The target is an adhesin from Bacillaceae.

Target sequence: MNITNEAKEVLLNAMEENKSEGIRFFLNQGGCCGPQIGVSLDSAQATDKVEEINGVSVAFDTNVITMTDDITLDIQDGGLVLVGVPDSGCC

Starting nanobody (VHH), numbered sequentially along the chain: QLQLVESGGGLVQAGGSLRLSCTASGSTYAMGWFRQGPGKEREFVAVIYRVSGITFYVDSVKGRFTISRDNAKNTLYLQMNSLKSEDTAVYYCAATQSILGPLGDYWGKGTRVTVSS

Co-folded model of the target and the binder:
């Protein structure tokens, strides 16, 4: 997984504002497109895999670890997005 | 639900200046501007993040447009200088209350800017 420098700046600022030590990836139960990767500013859980990526502490829920291997956190059109996730097009 | 209200659009001659405002009914993580010119798709213009004041701009407006915000008033501004005819568009205020996702969870109604030569 990669985090661009632009995304890092936004994430570090968000972590400071929320008084969080890092971000957490988890599997969101489906909406119209089925299960999707979610990101939160919650603390890591005991069973999470925790890594430091581009200076950002990232916790992975066990059910999302393999889904995040090839994705990138980036800023696109002023928003923080995951690049490399298959686009379903239904949402 | 978060509401966004734009103001400040109008008719201005090329080379002129105009300042847009957008007031949010509540707190936002990021706010920004998009625009849609005649016969074109909506395009990103600028964004500002709440605490740090980090900003991003589309290349075509860098050095001419300045985004700013007043957190106490939940108000977003876009100072547009050295306006060109290609800046003619409906300008939309956009916001998000989440860390992840494209800017544009919430949209204003838009304010029209016309730049005449």
């Amino acid at each position: 997984m990669n985090i661009t420098n632009e995304a890092k700046e936004v994430l570090l600022n968000a972590m400071e504002e929320n008084k969080s030590e890092g971000i957490r990836f988890f599997l969101n139960q489906g909406g119209c497109c089925g299960p999707q990767i979610g990101v939160s500013l919650d603390s890591a859980q005991a069973t999470d895999k925790v890594e430091e990526i581009n200076g950002v502490s990232v916790a992975f829920d066990t059910n999302v670890i393999t889904m995040t291997d090839d994705i990138t956190l980036d800023i696109q059109d002023g928003g923080l997005v995951l690049v490399g996730v298959p686009d379903s097009g239904c949402c | 639900q978060l509401q966004l209200v734009e103001s400040g659009g109008g008719l201005v001659q090329a080379g002129g200046s105009l300042r847009l405002s957008c007031t949010a009914s509540g707190s936002t993580y990021a706010m920004g501007w998009f625009r849609q010119g005649p016969g074109k798709e909506r395009e990103f213009v600028a964004v500002i993040y709440r605490v740090s004041g980090i900003t991003f701009y589309v290349d075509s407006v860098k050095g001419r447009f300045t985004i700013s915000r007043d957190n106490a008033k939940n108000t977003l501004y876009l100072q547009m200088n050295s306006l060109k005819s290609e800046d003619t568009a409906v300008y939309y205020c956009a916001a998000t209350q989440s860390i992840l996702g494209p800017l544009g969870d919430y949209w204003g109604k838009g304010t029209r800017v016309t730049v005449s030569s």

Every gain, loss and unchanged result described here, like every structure, is computed rather than measured.

## Candidate 1: p.Tyr49Phe

The swap removes the hydroxyl from Tyr49, in the binder's CDR2 loop. The parent sequence, at this point the starting nanobody, has no reliable placement on the target, so the tyrosine's contacts are unknown. The predicted effect is neutral, and the swap is not kept. The placement stays uncertain, and the hydroxyl seems to matter little in this background.

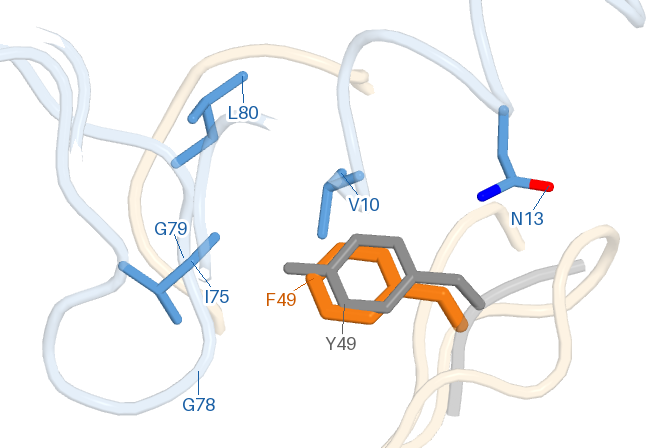
The p.Tyr49Phe swap, with the old side chain gray, the new one orange and target residues, including Val10, Asn13 and Gly78, blue. In every panel, a dashed line is a polar contact in that particular model; some don't hold up in repeat predictions, and the text doesn't count them.

## Candidate 2: p.Val47Ser and p.Tyr49Leu

Binder Val47, at the start of CDR2, becomes small and polar, while Tyr49 trades its ring for an aliphatic branch. Neither has assignable contacts. The candidate ranks lower than the parent sequence. Lost nonpolar or aromatic surface may be responsible, but the swaps cannot be judged separately.

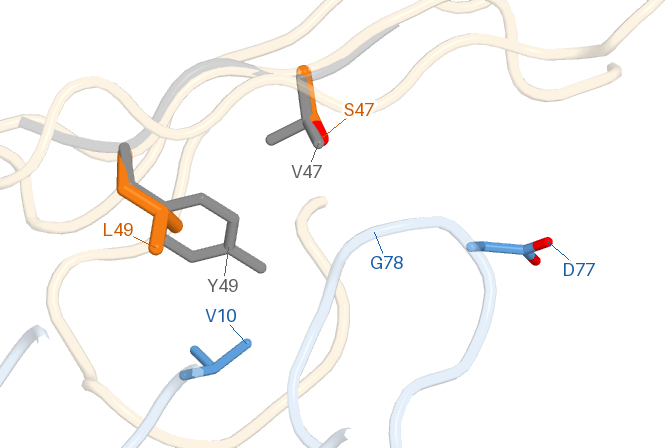
The p.Val47Ser and p.Tyr49Leu swaps with target Val10, Asp77 and Gly78, the old binder overlaid on the new pose.

## Candidate 3: p.Pro102Val

Valine replaces a proline in the binder's CDR3 loop whose partners are undefined. The predicted effect is negative. No dependable contacts emerge; one possibility is that proline's backbone restraint helps shape the loop.

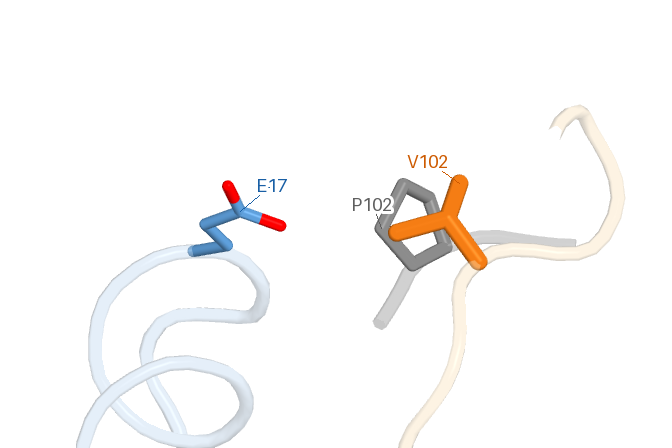
The p.Pro102Val swap with target Glu17, the old binder superposed on the new pose.

## Candidate 4: p.Phe56Thr

Binder Phe56, at the far end of CDR2 and without established contacts, becomes a small, polar threonine. This candidate ranks lower. The complex remains unresolved, so a need for the ring's nonpolar surface is only an inference.

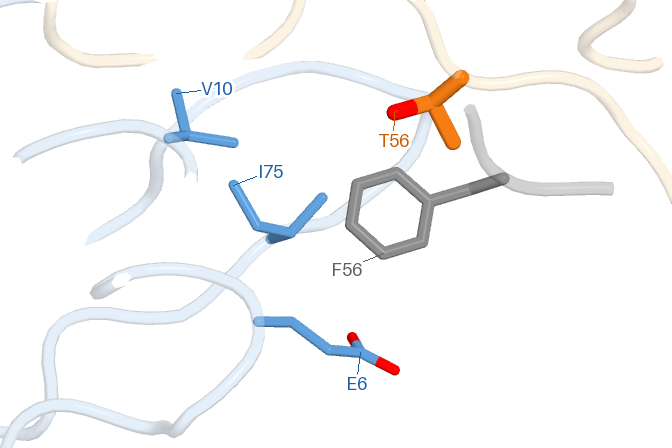
The p.Phe56Thr swap beside target Glu6, Val10 and Ile75.

## Candidate 5: p.Phe56Tyr

The same phenylalanine now keeps its ring and gains a hydroxyl. The swap has a negative predicted effect. Although tyrosine's partners cannot be identified, the result suggests that aromatic character alone is insufficient here.

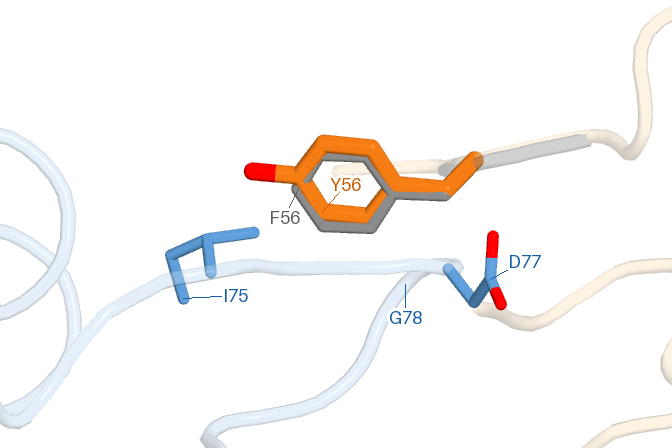
The p.Phe56Tyr swap with target Ile75, Asp77 and Gly78, the old binder overlaid on the new pose.

## Candidate 6: p.Leu100Tyr

In the binder's CDR3, Leu100, whose surroundings are uncertain, gives way to a larger aromatic residue with a polar tip. The result ranks lower than the parent sequence. Without a trustworthy pose, the effects of ring and hydroxyl cannot be told apart.

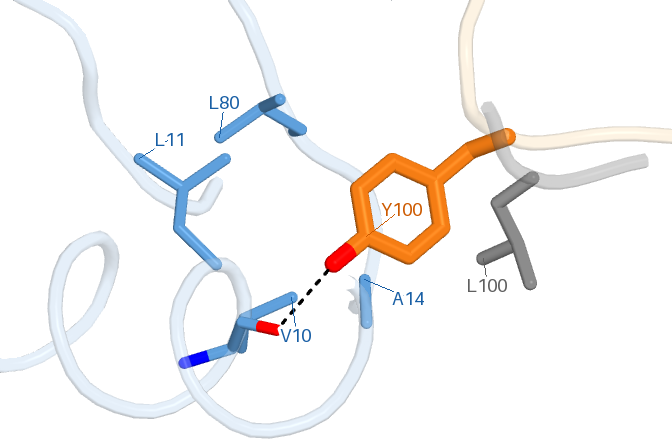
The p.Leu100Tyr swap with target Val10, Leu11, Ala14 and Leu80, the old binder superposed on the new pose.

## Candidate 7: p.Phe56Trp

Binder Phe56, still without known partners, is enlarged to tryptophan. The predicted effect is negative, and the placement is again unreliable. Since threonine and tyrosine also fall short, this position may prefer a fully nonpolar ring of moderate size.

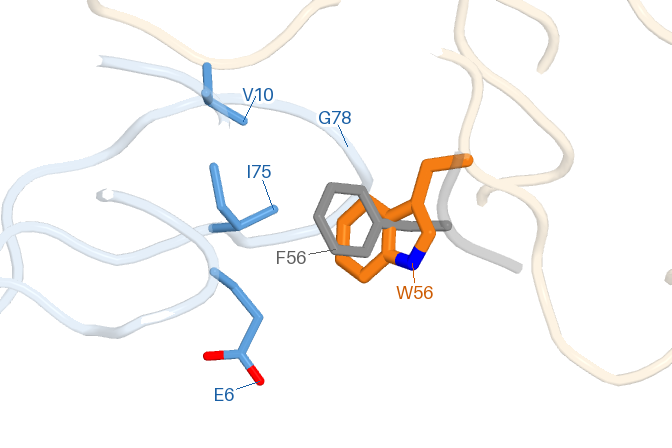
The p.Phe56Trp swap near target Glu6, Val10, Ile75 and Gly78.

## Candidate 8: p.Val47Leu and p.Val51Leu

Two valines in the binder's CDR2 region, neither with defined contacts, each gain a carbon and lose their beta branching. Together the swaps rank lower. The model is too uncertain to show which is responsible, or why.

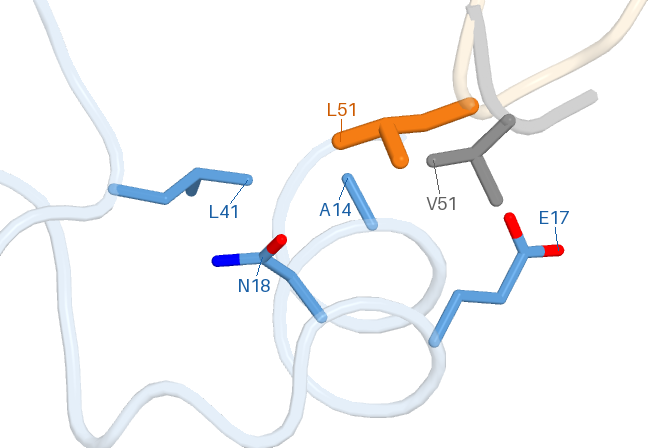
The p.Val51Leu swap with target Ala14, Glu17, Asn18 and Leu41, the old binder overlaid on the new pose.

## Candidate 9: p.Tyr49Ser and p.Leu100Ile

Binder Tyr49 shrinks to serine and Leu100 becomes its beta-branched isomer; what either touches in the parent sequence is unknown. The pair's predicted effect is negative, with no credible contacts to explain it. Both candidates lacking a ring at position 49 rank lower, which hints at an aromatic preference, but each carries a second swap.

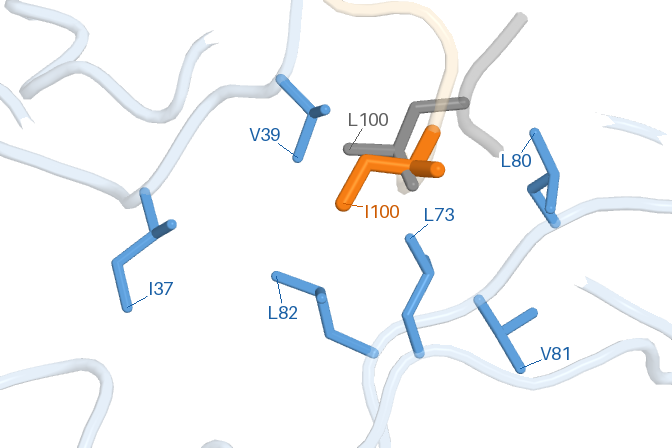
The p.Leu100Ile swap among target Val39, Leu73 and Leu80.

## Candidate 10: p.Ile54Arg

A long, positively charged side chain replaces binder Ile54, a CDR2 residue with no settled partners. The candidate ranks lower. Its pose is doubtful too, though a compact nonpolar group may suit the position better than a flexible charged one.

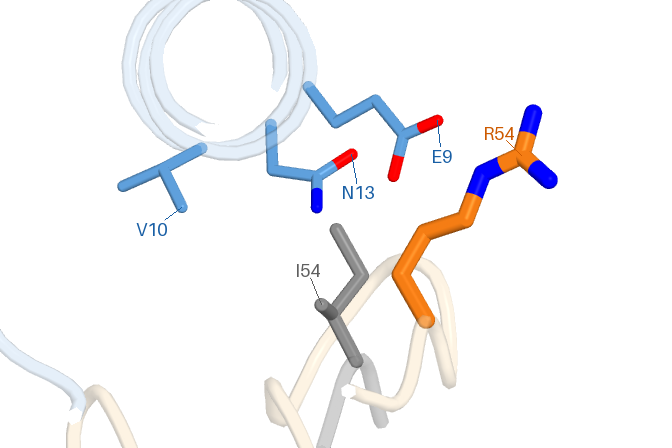
The p.Ile54Arg swap beside target Glu9, Val10 and Asn13.

## Candidate 11: p.Leu103Gly

This swap removes the side chain of binder Leu103 in CDR3, whose contacts are undetermined. The predicted effect is negative. The structure offers no firm explanation; lost nonpolar surface and a looser loop are both plausible.

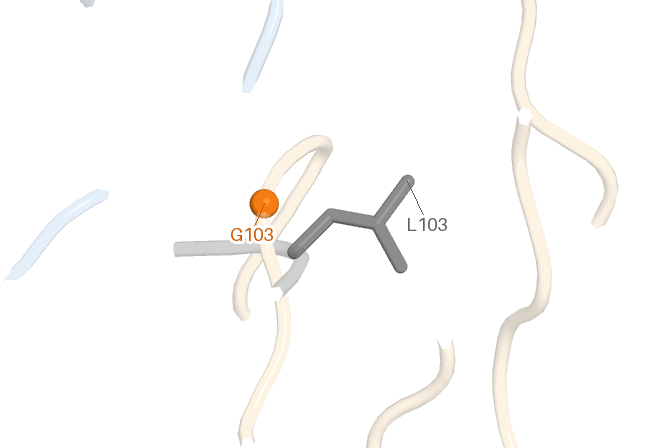
The p.Leu103Gly swap, the old binder superposed on the new pose, with no target residue near enough to draw.

## Candidate 12: p.Ser52Gly

The parent sequence is still the starting nanobody, so binder Ser52 in CDR2 has no assignable contacts. With glycine in its place, the candidate ranks higher and becomes the parent sequence.

The binder now has a credible placement, in which Gly52 only grazes target Asn13. So light a contact hardly explains the gain. Glycine tolerates backbone angles that are costly for serine, and it may let CDR2 turn more comfortably against the target's helix.

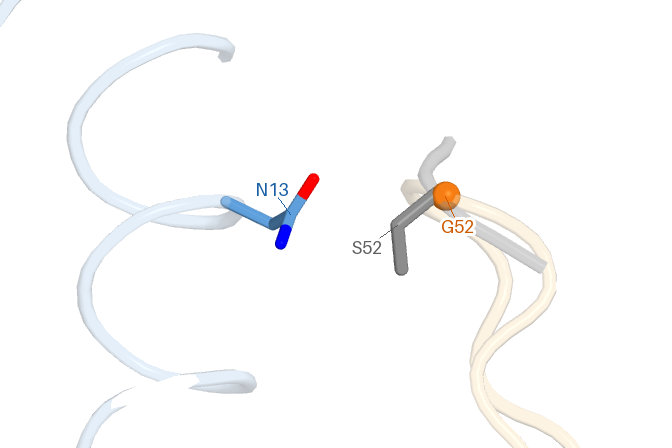
The p.Ser52Gly swap next to target Asn13.

## Candidate 13: p.Pro102Ala and p.Leu103Ile

Adjacent CDR3 residues change together. Binder Pro102 brushes target Gly79 and Val81, while Leu103 rests against Gly78 in a target loop. The predicted effect is negative, and neither swap is kept. The binder loses its reliable placement, perhaps because the loop changes shape. Replacing the proline is also unfavorable in candidate 3, but here either swap could be the cause.

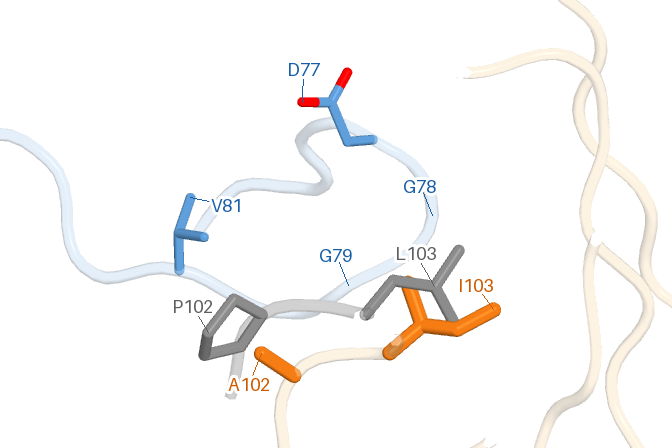
The p.Pro102Ala and p.Leu103Ile swaps with target Asp77, Gly78, Gly79 and Val81.

## Candidate 14: p.Leu100Phe

Phenylalanine replaces binder Leu100, which lies against Val39 and Leu80 on the target's strands. This candidate ranks far higher, and the swap joins p.Ser52Gly in the parent sequence.

Phe100 keeps those partners and also reaches target Leu11, Ser40, Leu41 and Leu73. These residues outline a mostly hydrophobic pocket between helix and strands. The larger, flat ring probably fills space that leucine leaves empty, burying more nonpolar surface without bringing in a polar group.

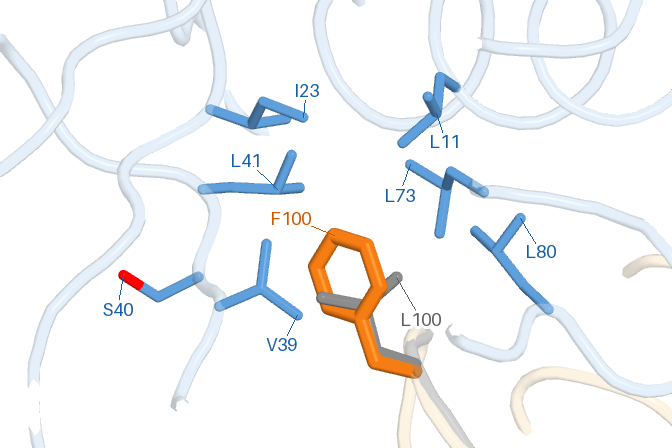
The p.Leu100Phe swap among target Leu11, Val39, Ser40, Leu41, Leu73 and Leu80.

## Candidate 15: p.Phe100Tyr

A hydroxyl is added to binder Phe100, the ring surrounded by target Leu11, Val39, Ser40, Leu41, Leu73 and Leu80. The predicted effect is strongly negative, so phenylalanine stays.

The variant can no longer be placed with confidence. A hydroxyl entering this pocket would have to shed water, and would probably find little room and no good hydrogen-bond partner. That reading also fits candidate 6, where tyrosine ranks below leucine.

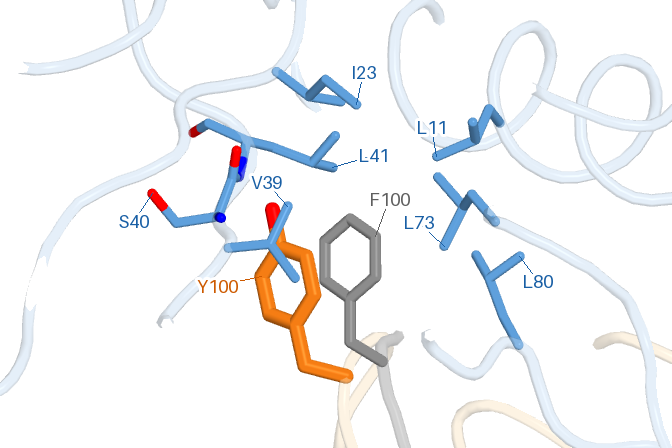
The p.Phe100Tyr variant overlaid on the earlier pose, with target Leu11, Ile23, Val39, Leu41, Leu73 and Leu80.

## Candidate 16: p.Val51Ser and p.Ile99Tyr

Two nonpolar binder residues give way to hydroxyl-bearing ones. Val51 in CDR2 sits against target Asn13 and Glu17, and Ile99 in CDR3 against target Ala14 and Leu41. The pair ranks higher, and both swaps are carried forward.

Ser51 hydrogen-bonds to target Asn13 and Glu17, and also bonds to Asn13 through its backbone. Tyr99 retains isoleucine's partners, extends to target Asn18 and hydrogen-bonds to Glu17. Meanwhile, binder Tyr29 loses its close packing with target Val10 and Ala14. Matching the helix's polar side chains plausibly outweighs that loss, although neither swap can be credited alone.

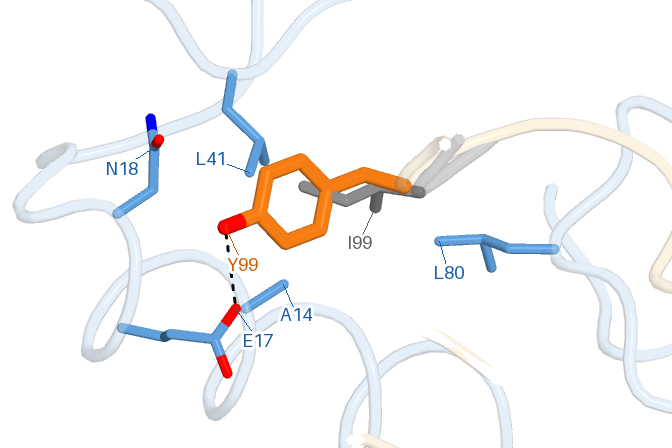
The p.Ile99Tyr swap with target Ala14, Glu17, Asn18 and Leu41.

## Candidate 17: p.Tyr29Trp

Tryptophan replaces Tyr29 in the binder's CDR1, which now makes only glancing contact with target Val10, Ala14 and Glu17. The ranking is essentially unchanged, and the parent sequence keeps tyrosine. Trp29 settles against target Ala14 and Glu17, but the backbone hydrogen bond from binder Ser51 to target Asn13 disappears. The gain and the loss may cancel.

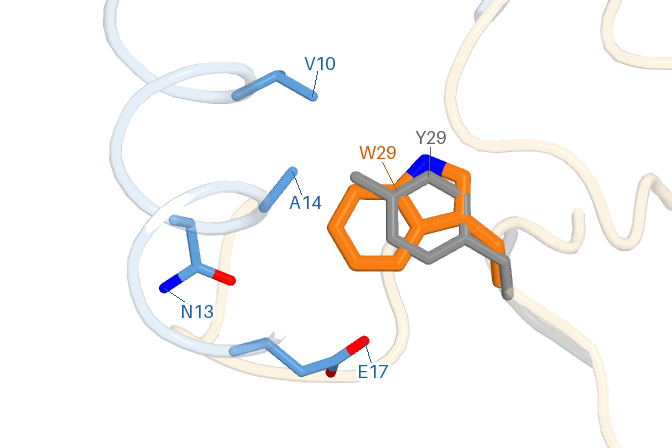
The p.Tyr29Trp swap near target Val10, Asn13, Ala14 and Glu17.

## Candidate 18: p.Gly101Tyr

Binder Gly101 in CDR3, whose backbone hydrogen-bonds to that of target Leu80, receives an aromatic side chain. The candidate ranks far lower and is set aside.

The hydrogen bond is gone, Tyr101 merely skims target Gly79, and binder Phe100 loses contact with target Leu73. Glycine probably allows the two backbones to approach closely, whereas a bulky residue holds them apart and partly unseats the neighboring ring.

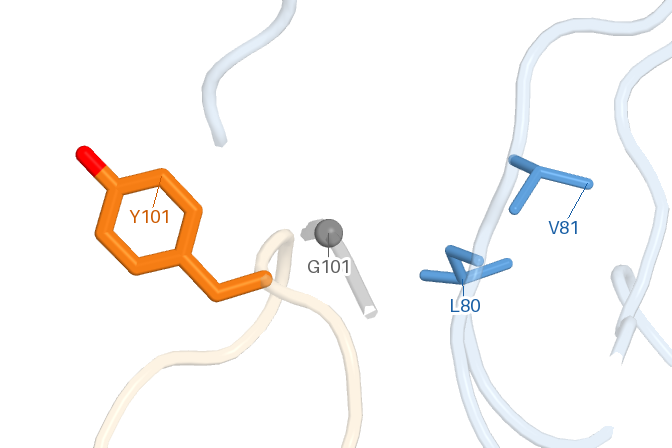
The p.Gly101Tyr swap beside target Leu80 and Val81.

## Candidate 19: p.Phe100Ile

Isoleucine takes the place of binder Phe100 in the pocket formed by target Leu11, Val39, Ser40, Leu41, Leu73 and Leu80. The predicted effect is negative, leaving the parent sequence unchanged. Ile100 still meets Val39, Ser40 and Leu80 but misses Leu11, Leu41 and Leu73. Like leucine, it appears suitably nonpolar but too small to fill the pocket.

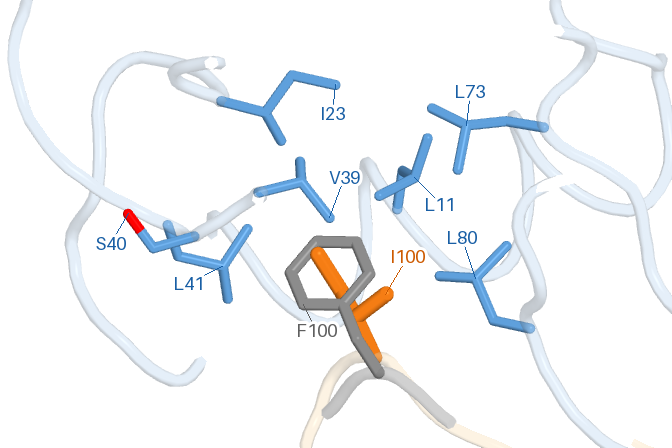
The p.Phe100Ile swap among target Leu11, Val39, Ser40, Leu41, Leu73 and Leu80.

## The highest-ranking design

Candidate 16 is the best overall. It carries p.Val51Ser, p.Ser52Gly, p.Ile99Tyr and p.Leu100Phe, ranks far higher than the starting nanobody, and has a confidently predicted interface.

Final sequence: QLQLVESGGGLVQAGGSLRLSCTASGSTYAMGWFRQGPGKEREFVAVIYRSGGITFYVDSVKGRFTISRDNAKNTLYLQMNSLKSEDTAVYYCAATQSYFGPLGDYWGKGTRVTVSS

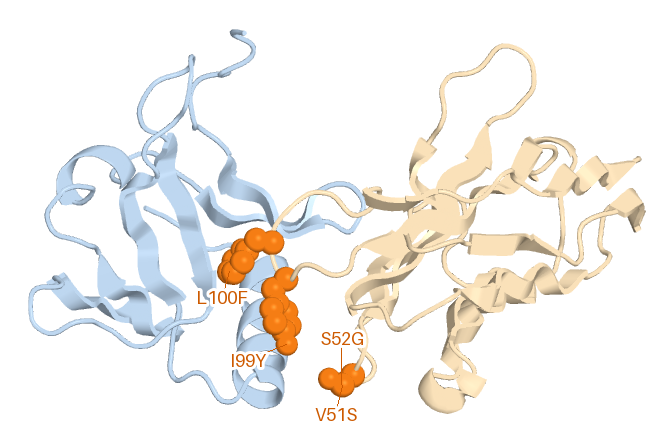
The whole final complex, with the target pale blue, the binder pale orange and side chains that differ from the start as orange spheres.

## What the predictions favor

Against this adhesin, the predictions favor a nonpolar ring at binder position 100, filling the pocket between the target's helix and strands. Phenylalanine outranks leucine, isoleucine and tyrosine. Beside it, Gly101 pairs with the backbone of target Leu80, where there seems to be little room for bulk.

Along the helix, the preferred design offers hydrogen-bond partners to target Asn13 and Glu17. Binder Ser51 and Tyr99, favored as a pair, supply them, and Arg50 adds a salt bridge to Glu17 that no swap tests. Glycine is preferred to serine at binder position 52, probably for its backbone freedom.

Aromatic and aliphatic binder residues complete the modelled interface. Tyr49, Ile54 and Phe56 gather around target Val10, with Phe56 also reaching Glu6 and Ile75. Binder Phe34, Phe44, Val47 and Leu103 cradle the target loop at Asp77 and Gly78. Binder Tyr49 also hydrogen-bonds to the backbone of Gly78, though its hydroxyl appears dispensable in the starting background.

The predictions argue most strongly against a hydroxyl on the ring at binder position 100 and a bulky residue at 101. With less structural support, they also discourage replacing Phe56 or Pro102, putting arginine at 54, or stripping the side chain from Leu103.